The target is a bacterial SDR family NAD(P)-dependent oxidoreductase.

Target sequence: MACKHAVEGLTKSAALETAAFNIRVNAVAPGPIQIEMLDRITGSESGKAAMLATVPLKRAGMPEEIADAIIFVASEKASFMTGEVLRVNGGRTAA

Starting binder: SLGSFVIKREKDGKTVYDIVLSEAESEKEVEKTKEILLKIIPGAITAVSLEEARKIIEEIKKQQ

Co-folded model of the target and the binder:
Amino acid sequence: MACKHAVEGLTKSAALETAAFNIRVNAVAPGPIQIEMLDRITGSESGKAAMLATVPLKRAGMPEEIADAIIFVASEKASFMTGEVLRVNGGRTAA
Amino acid sequence: SLGSFVIKREKDGKTVYDIVLSEAESEKEVEKTKEILLKIIPGAITAVSLEEARKIIEEIKKQQ
């Protein structure tokens, strides 16, 4: 079964349980992220290109871009957000 | 892989908590993101499992 369902479920249930306590709960769902192991896992230029063909922005994201999303949803600028899953994946799931 | 990050902030003189779960594809992505986040917010609390995240949420609820 997909771990995404478990994370989405916890996010929603925890958000509902904690709203009365002034606690917000959200999730960030990244797409492919550039790390040392990503290059090693793909094993070739053609394999990397095929994986990234599913990403409209035509690149892996950087870990800093995911960290920035986490900081945003944890900030006052997102104060009305709770129970949400923010997809940060270069458009991979828009199609 | 699940990462969780709890961020403690002040708003209008009150402590507020923001909990962010991450559906990262690998544990290494979680660790790299954690490293970067902790440089920006050194006091962030982190967890790497669903069970750990639930425990942290329950502890915070008790503090309210």
């Amino acid at each position: 079964m997909a771990c995404k369902h478990a994370v989405e479920g916890l996010t929603k249930s925890a958000a509902l349980e904690t709203a009365a306590f002034n606690i917000r709960v959200n999730a960030v769902a990244p797409g492919p992220i550039q790390i040392e192991m990503l290059d090693r896992i793909t094993g070739s230029e053609s394999g990397k290109a095929a994986m990234l063909a599913t990403v409209p922005l035509k690149r892996a994201g950087m870990p800093e871009e995911i960290a920035d999303a986490i900081i945003f949803v944890a900030s006052e600028k997102a104060s009305f957000m709770t129970g949400e899953v923010l997809r940060v994946n270069g458009g991979r799931t828009a199609a | 892989s699940l990462g969780s990050f709890v961020i403690k902030r002040e708003k209008d003189g009150k402590t507020v908590y923001d909990i962010v779960l991450s559906e990262a594809e690998s544990e290494k992505e979680v660790e790299k993101t954690k490293e970067i986040l902790l440089k920006i917010i050194p006091g962030a609390i982190t967890a790497v499992s669903l069970e750990e995240a639930r425990k942290i949420i329950e502890e915070i609820k008790k503090q309210q």

Every structure and outcome here reflects a computed view of the interface, not a laboratory measurement.

The first design, D18F/L21I/I36R, underperformed the starting binder in silico. Binder F18 lay against target R24 but could not keep the aspartate's salt bridge. Binder I21 still touched target L10 while losing V7, T11, A27 and the backbone hydrogen bond to N26. Binder R36 traded packing on target P63 and E64 for a salt bridge with D68. Any of these losses could have mattered, and the starting binder remained the current lead.

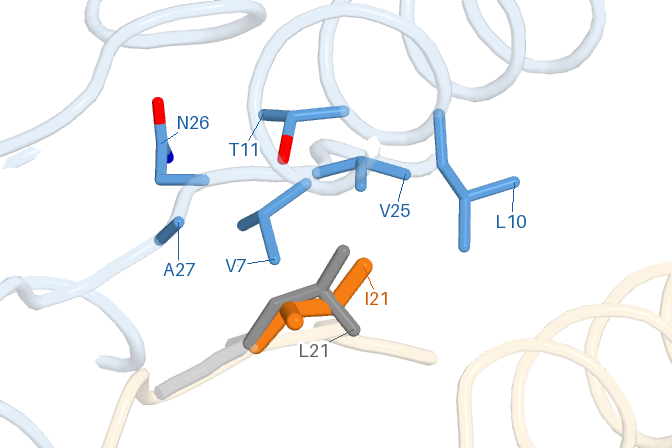
L21I beside target V7, L10, T11 and A27, with the old side chain gray, the new one orange and target residues blue. These views use one predicted model apiece and draw its polar contacts as dashes; the text goes by what most predictions agree on, which may be fewer bonds.

V20Y underperformed the current lead by a wide margin. The binder's valine had rested against target I70 and V73, whereas tyrosine found no lasting contact, and neighboring binder I19 lost target I23. This hydrophobic patch probably had too little room for a large ring with a polar tip.

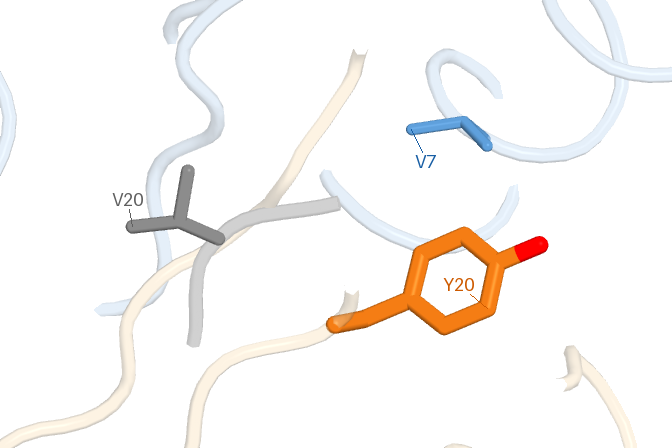
V20Y near target V7, with the old binder laid onto the new pose.

Y17L/T33S also underperformed. Binder L17 preserved the tyrosine's contact with target I23 and its backbone hydrogen bond to R24. In the binder's first helix, T33 had packed against target A67, but serine, a methyl group smaller, only grazed P63, I66 and A67. The two effects could not be separated here.

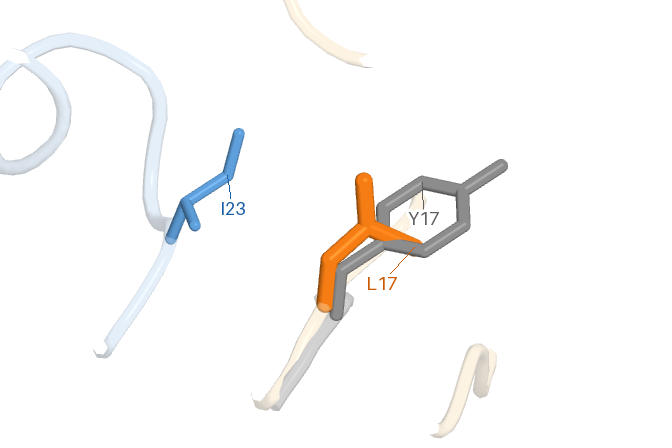
Y17L beside target I23.

On its own, Y17L underperformed in silico, so the previous setback need not have come from serine. The binder's backbone bond to target R24 survived, but packing on I23 disappeared. Since leucine had kept that packing in the preceding design, the contacts did not fully explain the preference for tyrosine.

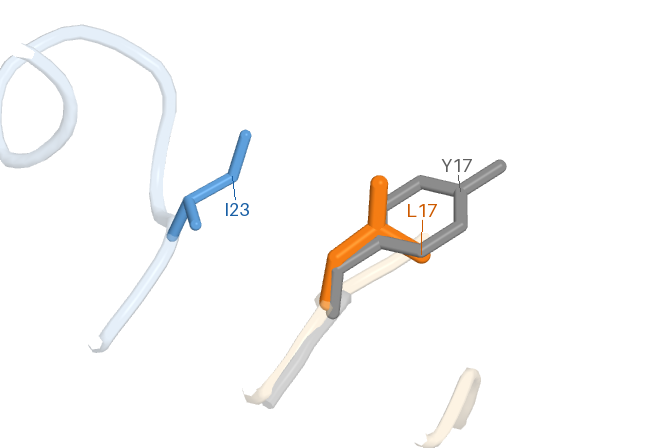
Y17L as a single substitution, with target I23.

R9N, in the binder's first strand, performed about level with the current lead and was not retained. Arginine had formed a salt bridge with target E76 and a hydrogen bond to the backbone of A74, while sitting near the like charge of target R24. Asparagine merely brushed A74. Lost attraction and relieved repulsion may have canceled, or the site may have contributed little.

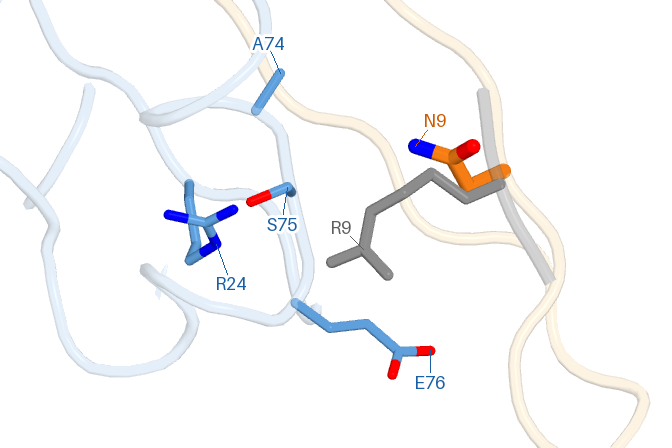
R9N with target R24, A74, S75 and E76.

With R9S/K11N/L21Y, the binder heavily underperformed. Its shorter, neutral residues at 9 and 11 gave up their salt bridges to target E76. Binder Y21 lost the leucine's packing on target V7, L10, T11 and A27, along with the backbone bonds to N26 and V28, and only skimmed P30. The whole binder shifted, although no single substitution could be blamed.

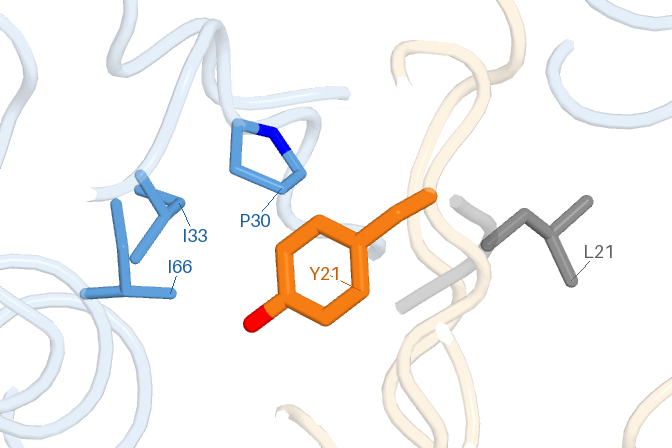
L21Y with target P30, I33 and I66, the old binder superimposed on the new pose.

Y17I/L21V/T33M underperformed the current lead. Binder I17 kept the tyrosine's contacts, but V21 retained only target V7 and the backbone bond to V28, suggesting that valine was too short to fill the site. Binder M33 left target A67 for a glancing contact with P63. Elsewhere, binder I41 gained target I71, while binder I19, V20 and I36 each lost some packing.

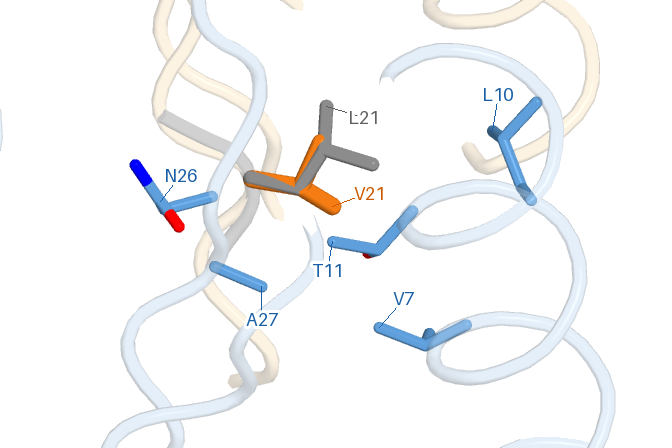
L21V among target V7, L10, T11, N26 and A27.

D18N/E23D/T33V roughly matched the current lead in silico and was set aside. Binder N18 replaced the salt bridge to target R24 with hydrogen bonds to that residue and the A74 backbone. Binder D23 kept target V7 but lost K4 and the backbone bond to V28. Binder V33, shaped like threonine but nonpolar, reached target P63 and I66 as well as A67. These gains and losses may have balanced.

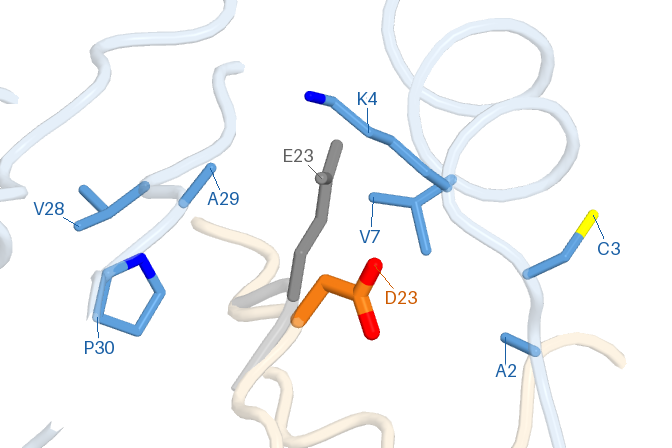
E23D near target K4, V7, V28 and A29.

The loop substitution E25L underperformed. The binder's glutamate had formed a salt bridge with target R92, and leucine leaned on target P30 instead. The charge pair was apparently worth more than the new hydrophobic contact.

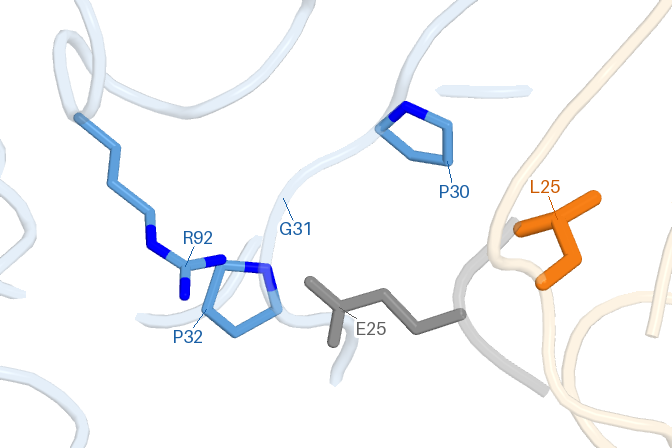
E25L with target P30, G31, P32 and R92.

L21I/T33I came out about even with the current lead, which stayed in place. This time binder I21 held target V7, L10 and A27 and the backbone bonds to N26 and V28, losing only T11. Binder I33 touched target I66 in place of A67. Isoleucine at 21 thus seemed tolerable where the strand pairing survived.

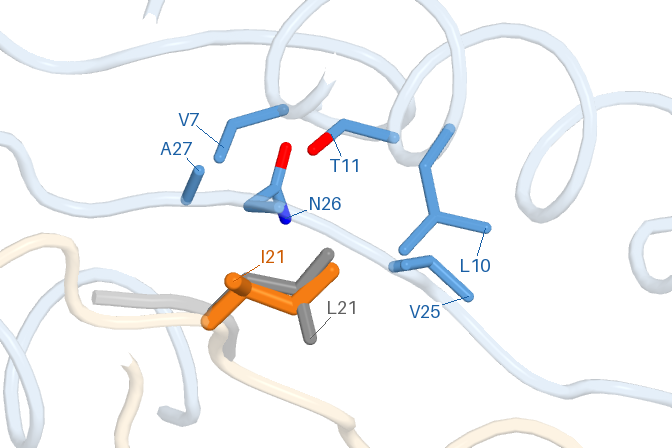
L21I with target V7, L10, T11, V25, N26 and A27.

I19F/L21A/K28R underperformed in silico. The backbone bonds at both strand positions persisted, but binder F19 lost target I23, and A21 reached only target A27. Binder R28 added a salt bridge with target E36 while staying against I35. Strand pairing and an extra charge pair were seemingly not enough to offset thinner side-chain packing.

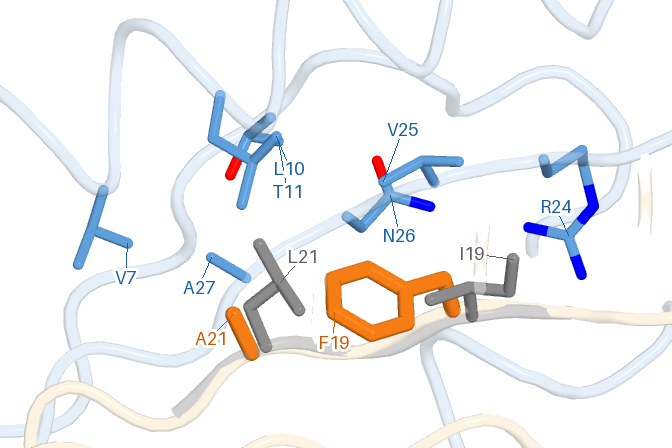
L21A and I19F with target V7, L10, T11 and R24 through A27.

I19K/I40Y/I57N underperformed severely. The binder could not be placed on the target with confidence, so its new contacts were unknown. Previously, binder I19 had covered target I23 and V25, binder I40 had met target I71, and binder I57 had lightly touched target A14 and T18. Burying a charge at 19 was one plausible cost, but replacing three isoleucines with more polar residues might also have disturbed the binder's fold.

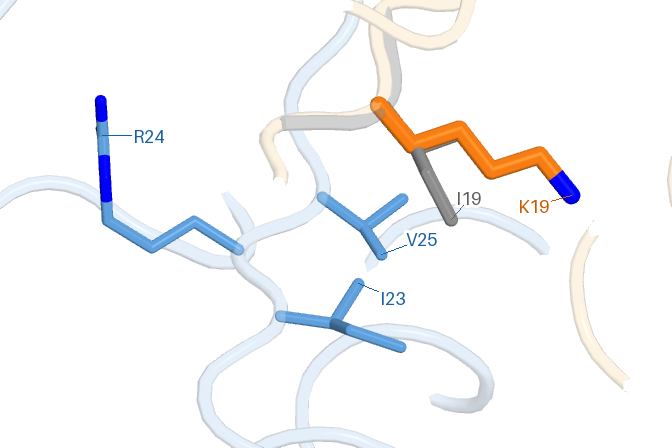
I19K with target I23, R24 and V25.

L21F outperformed the starting binder in silico and became the current lead. The binder's phenylalanine kept target L10, T11 and A27, exchanged V7 for V25, and preserved the backbone bonds to N26 and V28. The larger, nonpolar ring probably filled the space between the target's helix and strand more completely. The gain came even though binder T33 lost its packing on target A67.

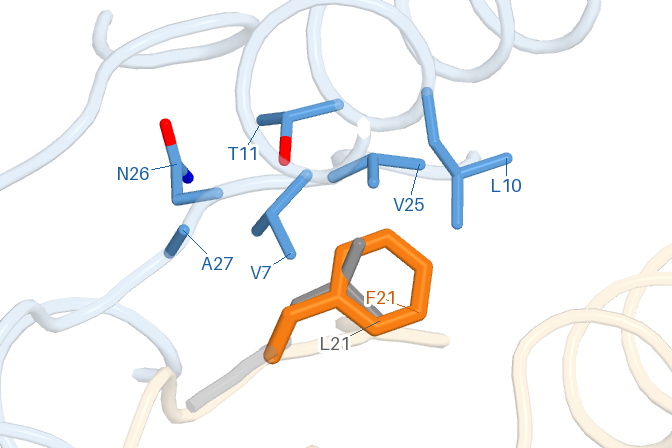
L21F among target V7, L10, T11, V25, N26 and A27.

Added to that design, I41L/K61M outperformed it, and both substitutions were carried forward. Binder I41, in a loop, had scarcely reached target I71, whereas the differently branched leucine settled against it. In the binder's second helix, M61 lost the lysine's contact with target T18 but stayed on target F21, an aromatic partner well suited to an uncharged, flexible side chain. Binder I19 lost target I23. Better hydrophobic matching at either substituted site could have explained the improvement.

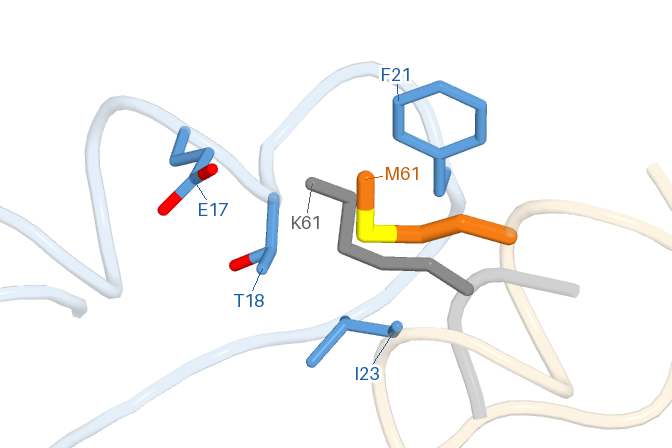
K61M with target E17, T18, F21 and I23.

L2I/I60R greatly underperformed the current lead. Binder I2 still touched target V7 and binder R60 still touched target I23, so the contacts did not account for the drop. Bringing a charge against the nonpolar I23 may have been costly, but that substitution was never tested alone.

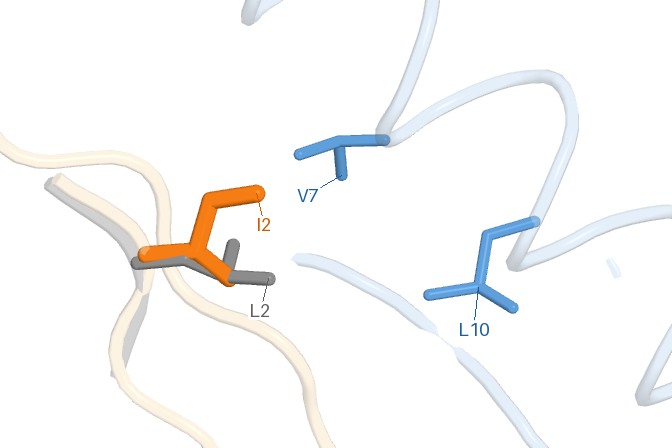
L2I beside target V7 and L10.

I7R/S22L/E23P outperformed the current lead in silico and replaced it. Binder R7 kept the isoleucine's contact with target A74. Binder S22 had only grazed target V28, P30, I66 and I70, while leucine packed against P30 and I70, plausibly filling a hydrophobic gap. Binder P23 retained target V7 and A29 but lost K4 and the backbone bond to V28, in keeping with proline's lack of an amide hydrogen. Along the same strand, binder V16 regained target N22, and binder Y17 and I19 regained target I23. The credit belonged to the three substitutions as a group.

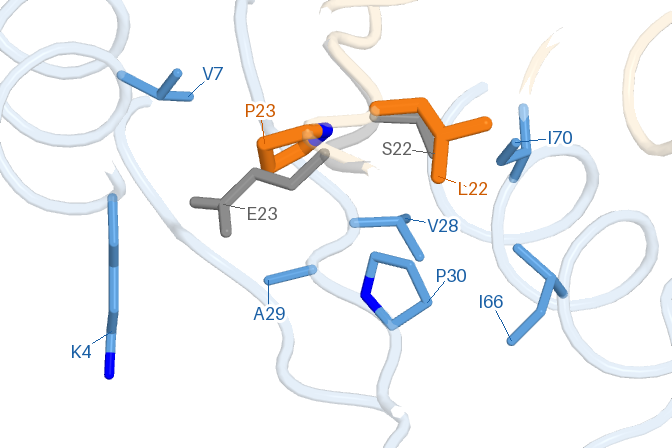
E23P and S22L with target K4, V7, V28, A29, P30, I66 and I70.

The best design overall carried I7R/L21F/S22L/E23P/I41L/K61M. It far outperformed the starting binder in silico, and its interface was predicted with confidence.

Final binder: SLGSFVRKREKDGKTVYDIVFLPAESEKEVEKTKEILLKILPGAITAVSLEEARKIIEEIMKQQ

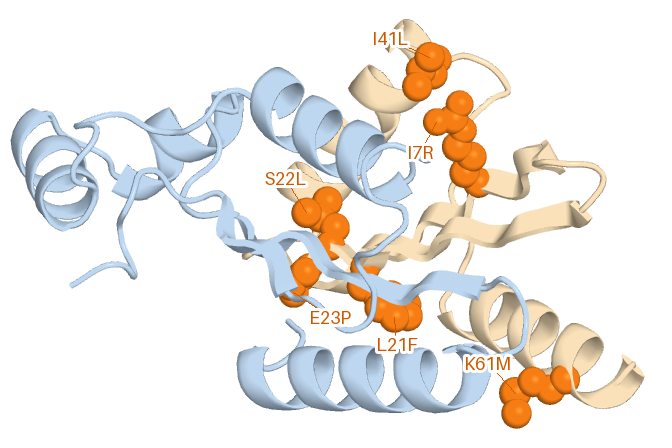
The final complex, with the target pale blue, the binder pale orange and side chains that differ from the start as orange spheres.

The predictions favored a binder strand whose residues 17, 19 and 21 paired with the target backbone from N22 to V28, supported by well-fitted hydrophobic side chains. On the binder, that meant tyrosine at 17, isoleucine at 19, a compact valine at 20 against target I70 and V73, and, most clearly, phenylalanine at 21 against target L10, V25 and A27. Binder L22 and P23 extended this surface as part of a favorable combination. Aliphatic binder residues at 36, 37, 40 and 41 covered the target helix from P63 to I71, while binder I60 and M61 met target I23 and F21. Among the charges, binder E25 opposite target R92 was worth keeping, whereas binder R9 was dispensable. The predictions disfavored tyrosine at binder position 20 and leucine at 17 or 25. Less certainly, because they came with other substitutions, small residues or tyrosine at 21 and positive charges at 19 or 60 were also best avoided.